# Side-chain replacements in a nanobody against a DUF7041 domain-containing protein

The target was a DUF7041 domain-containing protein from Bilateria, possibly a single domain of it: MHAVALKLPEFWQEHAAVWFAQAEAQFALRGITQEDTKYFYVVAALNSSTASRVLSLLQDPPEDDKYLALKQLLLETFELSEPERARKLLTLPGWGILNRRS

The starting binder was a nanobody of 123 residues: QVQLQESGGGLVQAGDSLRLSCAASGRSFRLYAMGWFRQAPGKEREFVAASTKKTYYADSVKGRFTISRNNAKNTVYLQMNSLKPEDTAVYYCVARNLYEGSGEFTEADVDYWGQGTQVTVSS

Predicted starting complex, target first:
């Protein structure tokens, strides 16, 4: 069995969507398709700050779709949609850390 | 992005049963915690039930209501038995990321709301 030599750059909290686009290009170049394999590459790219934000998933990952679950959680945790970004820039007080939408 | 569509509301008699359905559109339904809130006339919205990795119920509905889900059909259900006039409300399907928050939703924890379906229980 030949191991694929890939190391992703550390996860970019401020550019999560771009980071995933680049990670997925690397997976495609190397023929990496398995959810568990992609999951572990992403986990290995998280620093302690990022890992702590998604600890609930890391401690009890789903049986299936581990990569999809982690990707979705990371994007929701760190990426603002364009409407949410615009709204946040226009509002000053009252920004809630735990609520991303209403 | 998830869109939620409730159905199954209506007028029933006290003691009757009713089953609400909520169809979810969007990707990765199985990765959402799903739930139900309700709002009676003149009152604030209140938590009813949640389906996360476990099920959770407000005390007022325990033993009478059952939440369930079918991930293959992207649907969550609320089976309401032994209905009382005080169960009269608009019922909202709700969703948030499965790995965020606690089992019981607060209104602030909800990421997505349905439009609501009316349940009226007459005596």
């Amino acid at each position: 069995m030949h191991a694929v030599a890939l190391k992703l750059p550390e996860f970019w909290q401020e550019h999560a969507a771009v980071w995933f686009a680049q990670a997925e290009a690397q997976f495609a170049l190397r023929g990496i398709t398995q959810e568990d394999t992609k999951y572990f590459y992403v986990v290995a790219a998280l620093n302690s700050s990022t890992a702590s934000r998604v600890l609930s998933l890391l401690q009890d990952p789903p049986e299936d779709d581990k990569y999809l679950a982690l990707k979705q959680l990371l994007l929701e945790t760190f990426e603002l949609s364009e409407p949410e970004r615009a709204r946040k820039l226009l509002t000053l007080p009252g920004w809630g850390i735990l609520n991303r939408r209403s | 992005q998830v869109q939620l569509q409730e159905s199954g509301g209506g007028l029933v008699q006290a003691g009757d049963s009713l089953r609400l359905s909520c169809a979810a559109s969007g990707r990765s339904f199985r990765l959402y915690a799903m739930g139900w809130f309700r709002q009676a006339p003149g009152k604030e919205r209140e938590f009813v039930a949640a389906s996360t990795k476990k099920t959770y119920y407000a005390d007022s509905v325990k033993g009478r209501f059952t939440i369930s889900r079918n991930n293959a059909k992207n649907t969550v259900y609320l089976q309401m038995n032994s209905l009382k006039p005080e169960d009269t409300a608009v019922y909202y399907c709700v969703a948030r990321n499965l790995y965020e928050g606690s089992g019981e939703f607060t209104e602030a924890d909800v990421d997505y709301w349905g439009q609501g379906t009316q349940v009226t229980v007459s005596s």

The site comprised target residues S56, L57, L68, A69, Q72, L73, E76 and T77 in helices, and D60, P61 and P62 in a loop. At the start, the binder's R30 and K53 formed salt bridges with target D65 and D60, respectively. Its L31 lay against L68 and A69, N97 hydrogen-bonded to E76, Y99 rested on L57, P62 and L73, and E100 sat against L73, near the like charge of E76.

All structures and effects on binding here were computed from structure predictions, and none was measured. Both chains are numbered sequentially, without an antibody numbering scheme. Replacements were always in the binder, and each variant was built on and compared with the template, the best design up to that point.

Variant 1. L31D and N97Y together lowered predicted affinity. In CDR1, L31 had offered a nonpolar surface to target L68 and A69, while in CDR3, N97 had hydrogen-bonded to E76. The variant could not be placed reliably on the target. A charge beside nonpolar residues or a bulky ring in place of a small amide could each have been responsible.

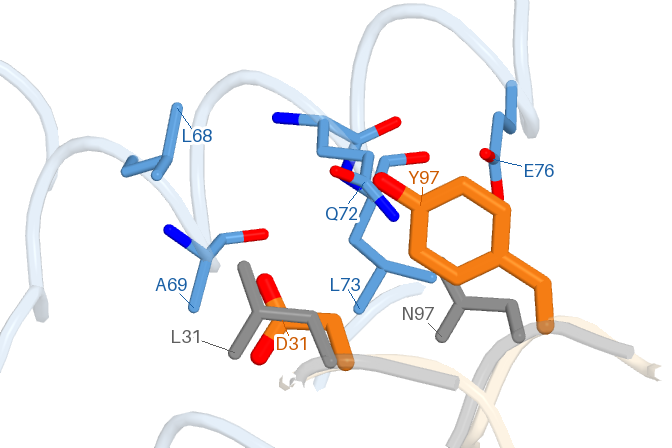
N97Y and L31D are overlaid on the template's pose near target L68, A69, Q72, L73 and E76, with old side chains gray, new ones orange and target residues blue. These views use one predicted model apiece and draw its polar contacts as dashes; a bond that most other predictions lack is treated as absent in the text.

Variant 2. With A108S and Y112F, predicted affinity was essentially unchanged. Neither CDR3 position made lasting contact with the target before or after, so adding one hydroxyl and removing another probably mattered little in this pose. The starting design remained the template.

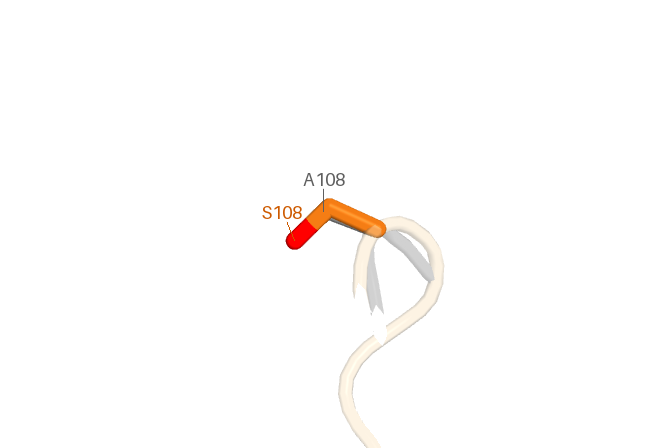
A108S is shown, with no target residue close enough to draw.

Variant 3. The single replacement Y32N gave lower predicted affinity. The CDR1 tyrosine had only grazed target Q72 and E76, yet with asparagine no dependable binding pose emerged. Such light contact did not explain the loss, although the ring may also have supported the binder's own loops.

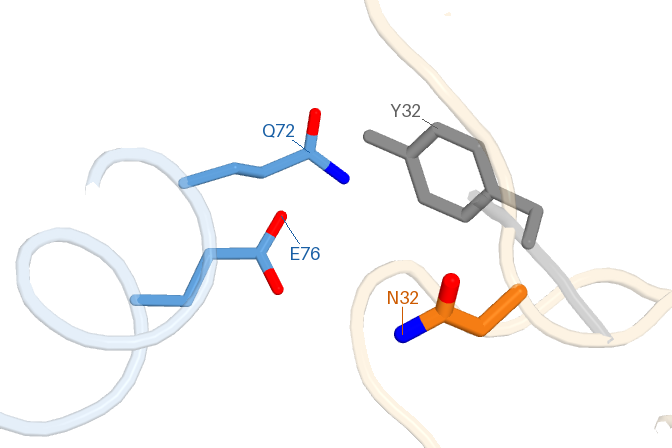
Y32N is overlaid on the template's pose beside target Q72 and E76.

Variant 4. Predicted affinity fell with N97I and D111E, and the model found no convincing arrangement of the complex. Isoleucine could not reproduce the hydrogen bond from N97 to target E76, which was a plausible cause. D111 had made no regular contact, but a contribution from the longer acid could not be excluded.

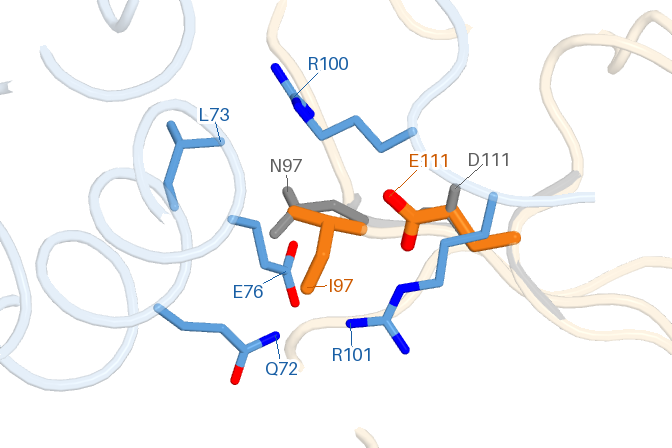
N97I and D111E are overlaid on the template's pose near target Q72, L73, E76, R100 and R101.

Variant 5. V110A and D111L raised predicted affinity. Neither original CDR3 residue had engaged the target consistently. In a shifted pose, L111 lay against target E76 and L80, and A110 brushed R87. The binder's Y32 settled against E76, N97 moved its packing from E76 to L73, and E100 no longer sat close to the charge of E76. Exchanging an acid for a hydrocarbon beside a target glutamate probably helped, though the two replacements were not tested separately. This variant became the template.

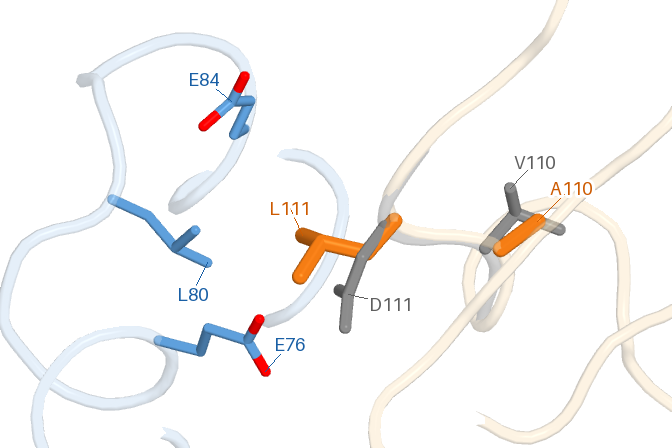
D111L and V110A are shown with target E76, L80 and E84.

Variant 6. Combining Y32S with L111H made predicted affinity much lower. In the template, Y32 both lay against and hydrogen-bonded to target Q72 and E76, while L111 covered E76 and L80. Serine lacked the ring's reach, and histidine was more polar than leucine. Either might have accounted for the absence of a reliable pose.

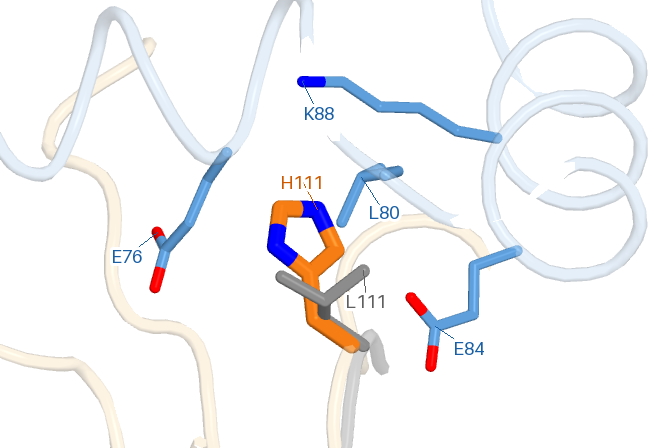
L111H is overlaid on the template's pose near target E76, L80, E84 and K88.

Variant 7. T52D and L98I produced a large rise in predicted affinity. Neither position, in CDR2 and CDR3 respectively, held a steady contact with the target before or after. The gains appeared elsewhere: binder S28 met target L68, and Y99 added packing against S56 and a hydrogen bond to the D60 backbone. One or both replacements may have adjusted the loops that presented these residues. Both were carried into the new template.

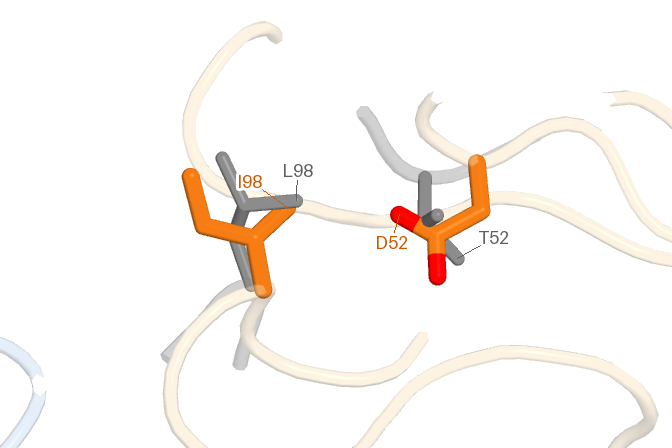
T52D and L98I are shown, with no target residue near enough to draw.

Variant 8. Predicted affinity dropped sharply with Y99M and L111K, and the complex had no well-defined pose. Y99 had fitted among target S56, L57, P62 and L73 and bonded to the D60 backbone, whereas methionine had neither its ring nor its hydroxyl. L111 had lain against E76 and E84. Lysine might have suited those acids, but any benefit was hidden in the combined result.

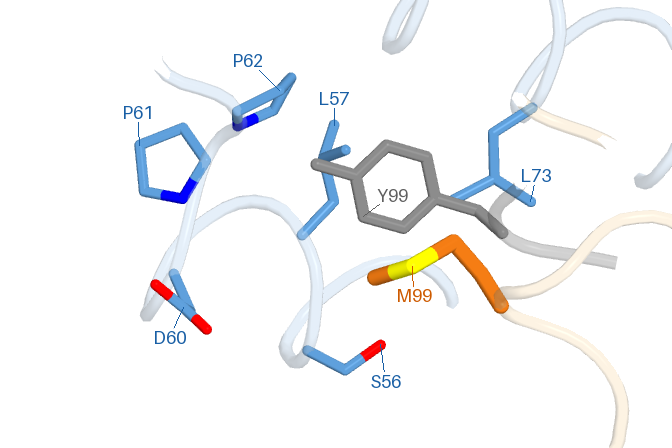
Y99M is shown among target S56, L57, D60, P61, P62 and L73.

Variant 9. The pair R27Y and L111W lowered predicted affinity. Tyrosine gave up the salt bridge from CDR1 residue R27 to target D65 and found no lasting substitute. In a shifted pose, W111 rested on L80 instead of E76 and E84. The lost charge pair, the larger side chain at 111, or both may have been costly.

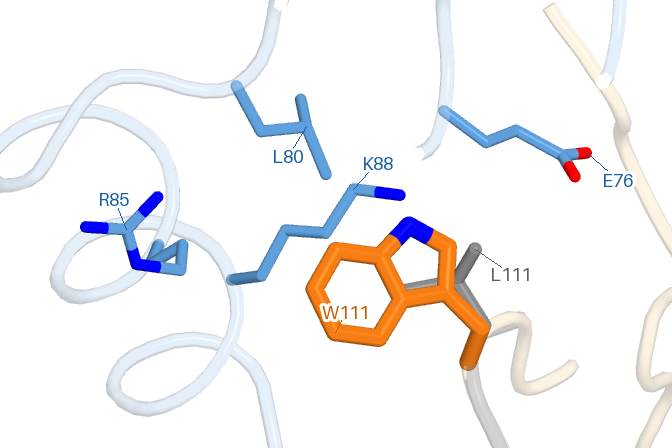
L111W is shown with target E76, L80, R85 and K88.

Variant 10. For Y32V with L111S, predicted affinity was far lower, and the binder's placement became uncertain. Valine could not make the hydrogen bonds from Y32 to target Q72 and E76, and serine offered little of the surface that L111 had laid against E76 and E84. Both changes probably weakened the hold around E76.

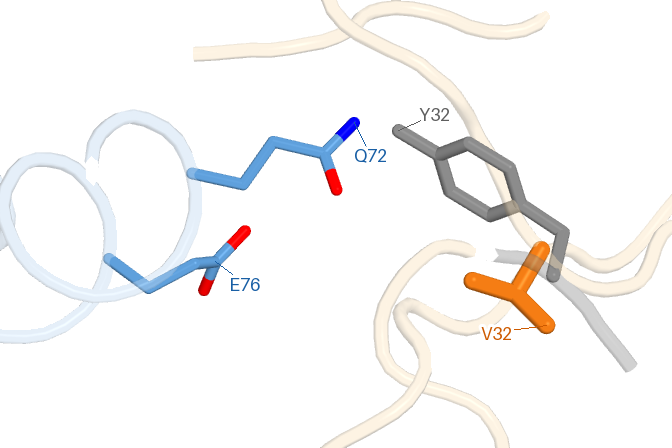
Y32V is shown beside target Q72 and E76.

Variant 11. E100M alone gave higher predicted affinity. The CDR3 glutamate had lain against target L73 and hydrogen-bonded to T77. Methionine lost that bond but contacted both L73 and E76. A flexible, uncharged side chain apparently suited a spot between a leucine and an acid better than a carboxylate did. The replacement was kept in the template.

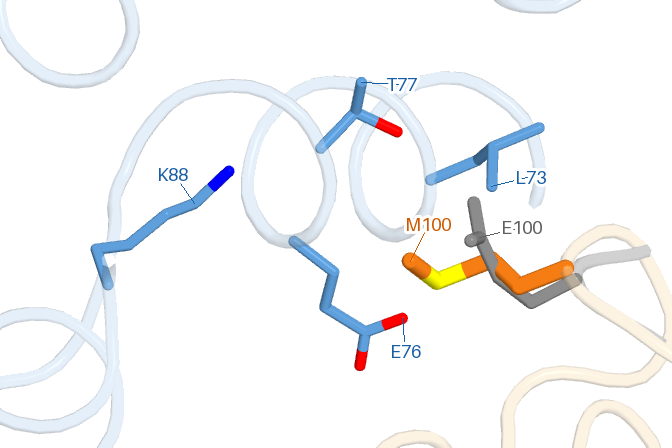
E100M is shown with target L73, E76, T77 and K88.

Variant 12. A steep fall in predicted affinity followed L31M and Y99A. Alanine at 99 retained contact with target L73 but lost those with S56, L57 and the D60 backbone. As the pose shifted, M31 touched P62 and A69 where leucine had touched A69 and Q72, and binder Y32 lost its hydrogen bond to Q72. Removal of the ring was the likelier cause, though it was not isolated.

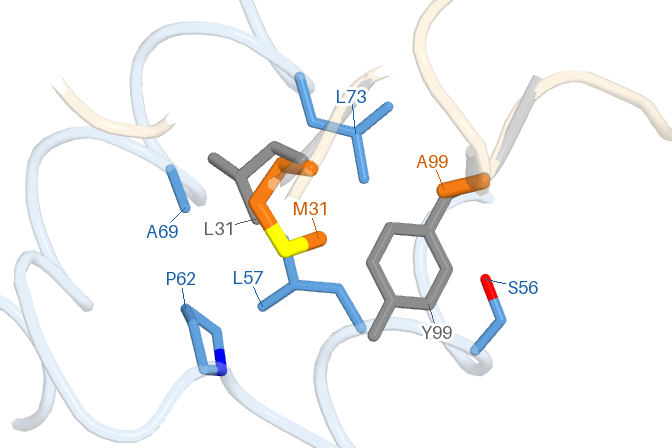
Y99A and L31M are shown with target S56, L57, P62, A69 and L73.

Variant 13. With R27K and Y112L, predicted affinity was lower. Arginine and lysine at 27 both merely skimmed target L68. Y112, however, now lay against E76 in the template and hydrogen-bonded to it. Leucine did neither, and in the shifted pose binder L111 also left E76. Position 112 therefore seemed to matter more than it had in variant 2, where it was not engaged.

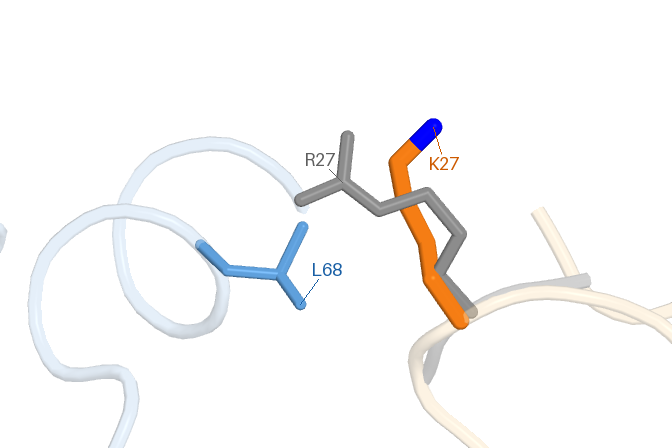
R27K is shown beside target L68.

Variant 14. Y99T by itself greatly lowered predicted affinity, leaving no trustworthy pose. Threonine kept a hydroxyl but was presumably too short to span target S56, L57 and L73 and reach the D60 backbone. This single replacement showed directly how much the predicted interface depended on Y99.

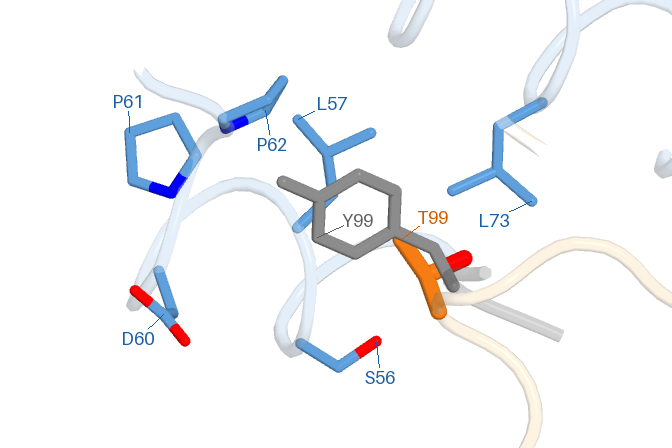
Y99T is shown among target S56, L57, D60, P61, P62 and L73.

Variant 15. Y32H together with Y99G also gave much lower predicted affinity. H32 kept a hydrogen bond to target E76 but lost the packing there and the bond to Q72. G99 retained only its backbone hydrogen bond to S56. The pose shifted, and new contacts from binder R30 to D65 and from N97 to L73 evidently did not make up for the two tyrosines.

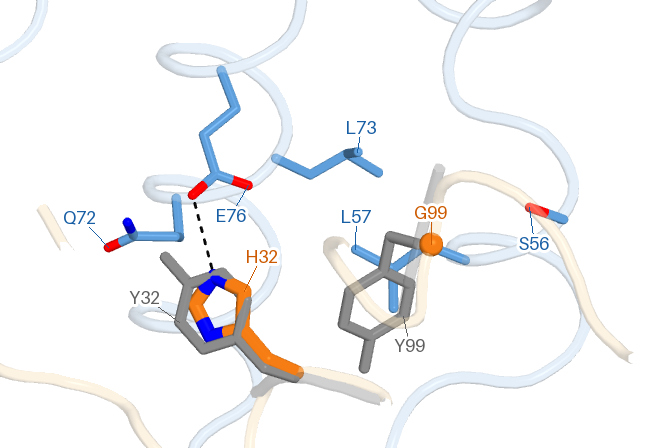
Y99G and Y32H are shown with target S56, L57, Q72, L73 and E76.

Variant 16. Predicted affinity was far lower with L31W and N97L, and the binder adopted a different pose. W31 left target A69 and Q72 for S56, L57, P62, L73 and the D60 backbone, roughly the place Y99 had held. L97 lay against L68 and A69, with no bond to E76. These new contacts seemed a poor exchange for the template's arrangement.

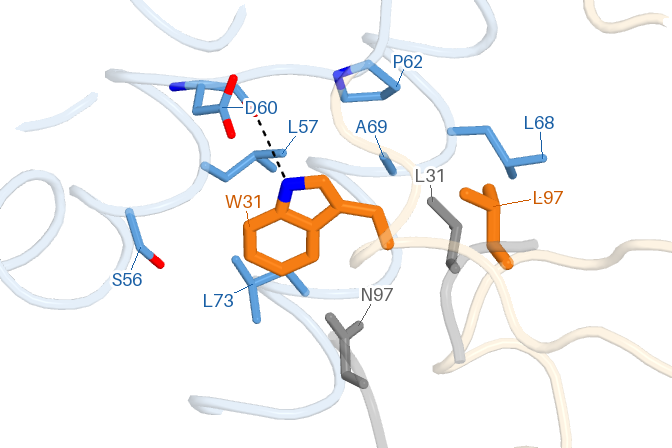
L31W and N97L are shown with target S56, L57, D60, P62, L68, A69 and L73.

Variant 17. Pairing L31W with Y112P lowered predicted affinity greatly. The binder again sat differently, with W31 spread over target P62, D65, L68, A69 and Q72, while P112 lost the tyrosine's hold on E76. Both W31 variants were reoriented, suggesting that tryptophan was too large for the leucine's place, although each carried a second replacement.

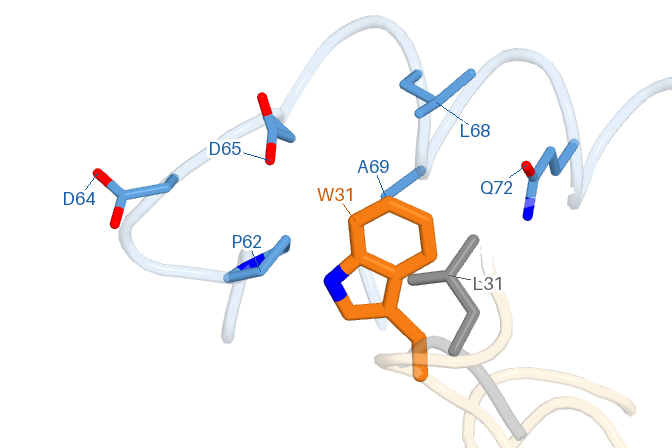
L31W is shown with target P62, D64, D65, L68, A69 and Q72.

Variant 18. S28V and A108D left predicted affinity about the same. Valine lay against target L68 as serine had, and position 108 still made no regular contact. The pose shifted and binder R30 gained a salt bridge to D65, without evident net benefit. The template was retained.

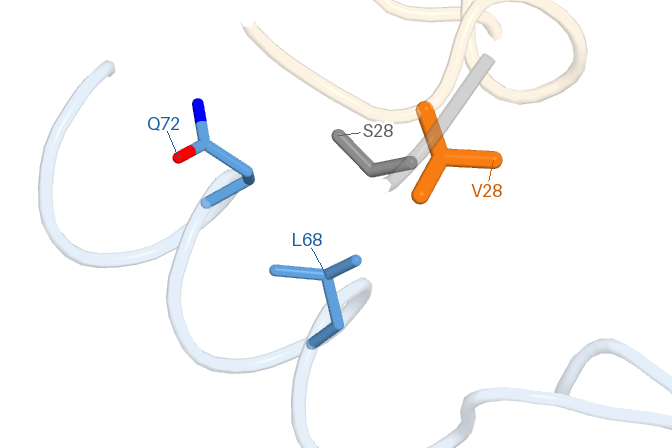
S28V is shown with target L68 and Q72.

The best design overall was variant 11, carrying T52D, L98I, E100M, V110A and D111L. Its interface was modelled with confidence, and its predicted affinity was far higher than that of the starting nanobody.

Its sequence was: QVQLQESGGGLVQAGDSLRLSCAASGRSFRLYAMGWFRQAPGKEREFVAASDKKTYYADSVKGRFTISRNNAKNTVYLQMNSLKPEDTAVYYCVARNIYMGSGEFTEADALYWGQGTQVTVSS

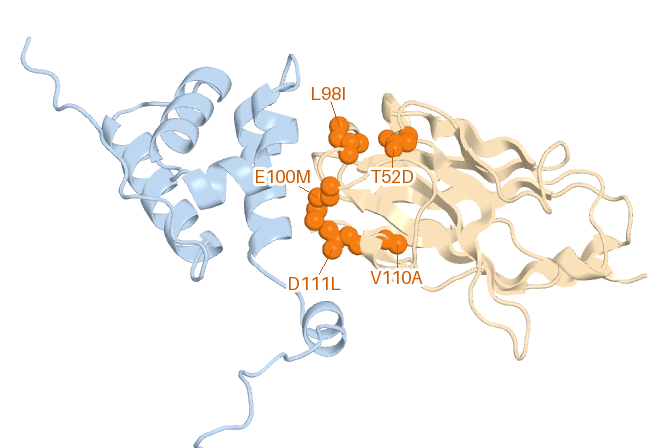
The whole final complex is shown with the target pale blue, the binder pale orange and the side chains that differ from the start as orange spheres.

The predictions favored a binder that held two neighboring parts of this target. At one, tyrosine at binder position 99 lay against target S56, L57 and L73 and bonded to the D60 backbone. At the other, target E76 received hydrogen bonds from binder Y32, N97 and Y112, with Y32 also reaching Q72, while the uncharged M100 and L111 lay against it. Leucine at 31 fitted A69 and Q72, and serine or valine at 28 served beside L68. The pair D52 and I98 was favored despite making no steady contact.

The predictions argued against shortening either Y32 or Y99 and against an acid at 100. Less directly, since the evidence came from paired replacements, they disfavored an acid at 111, tryptophan at 31, and side chains at 97 or 112 that gave up an existing hydrogen bond to E76.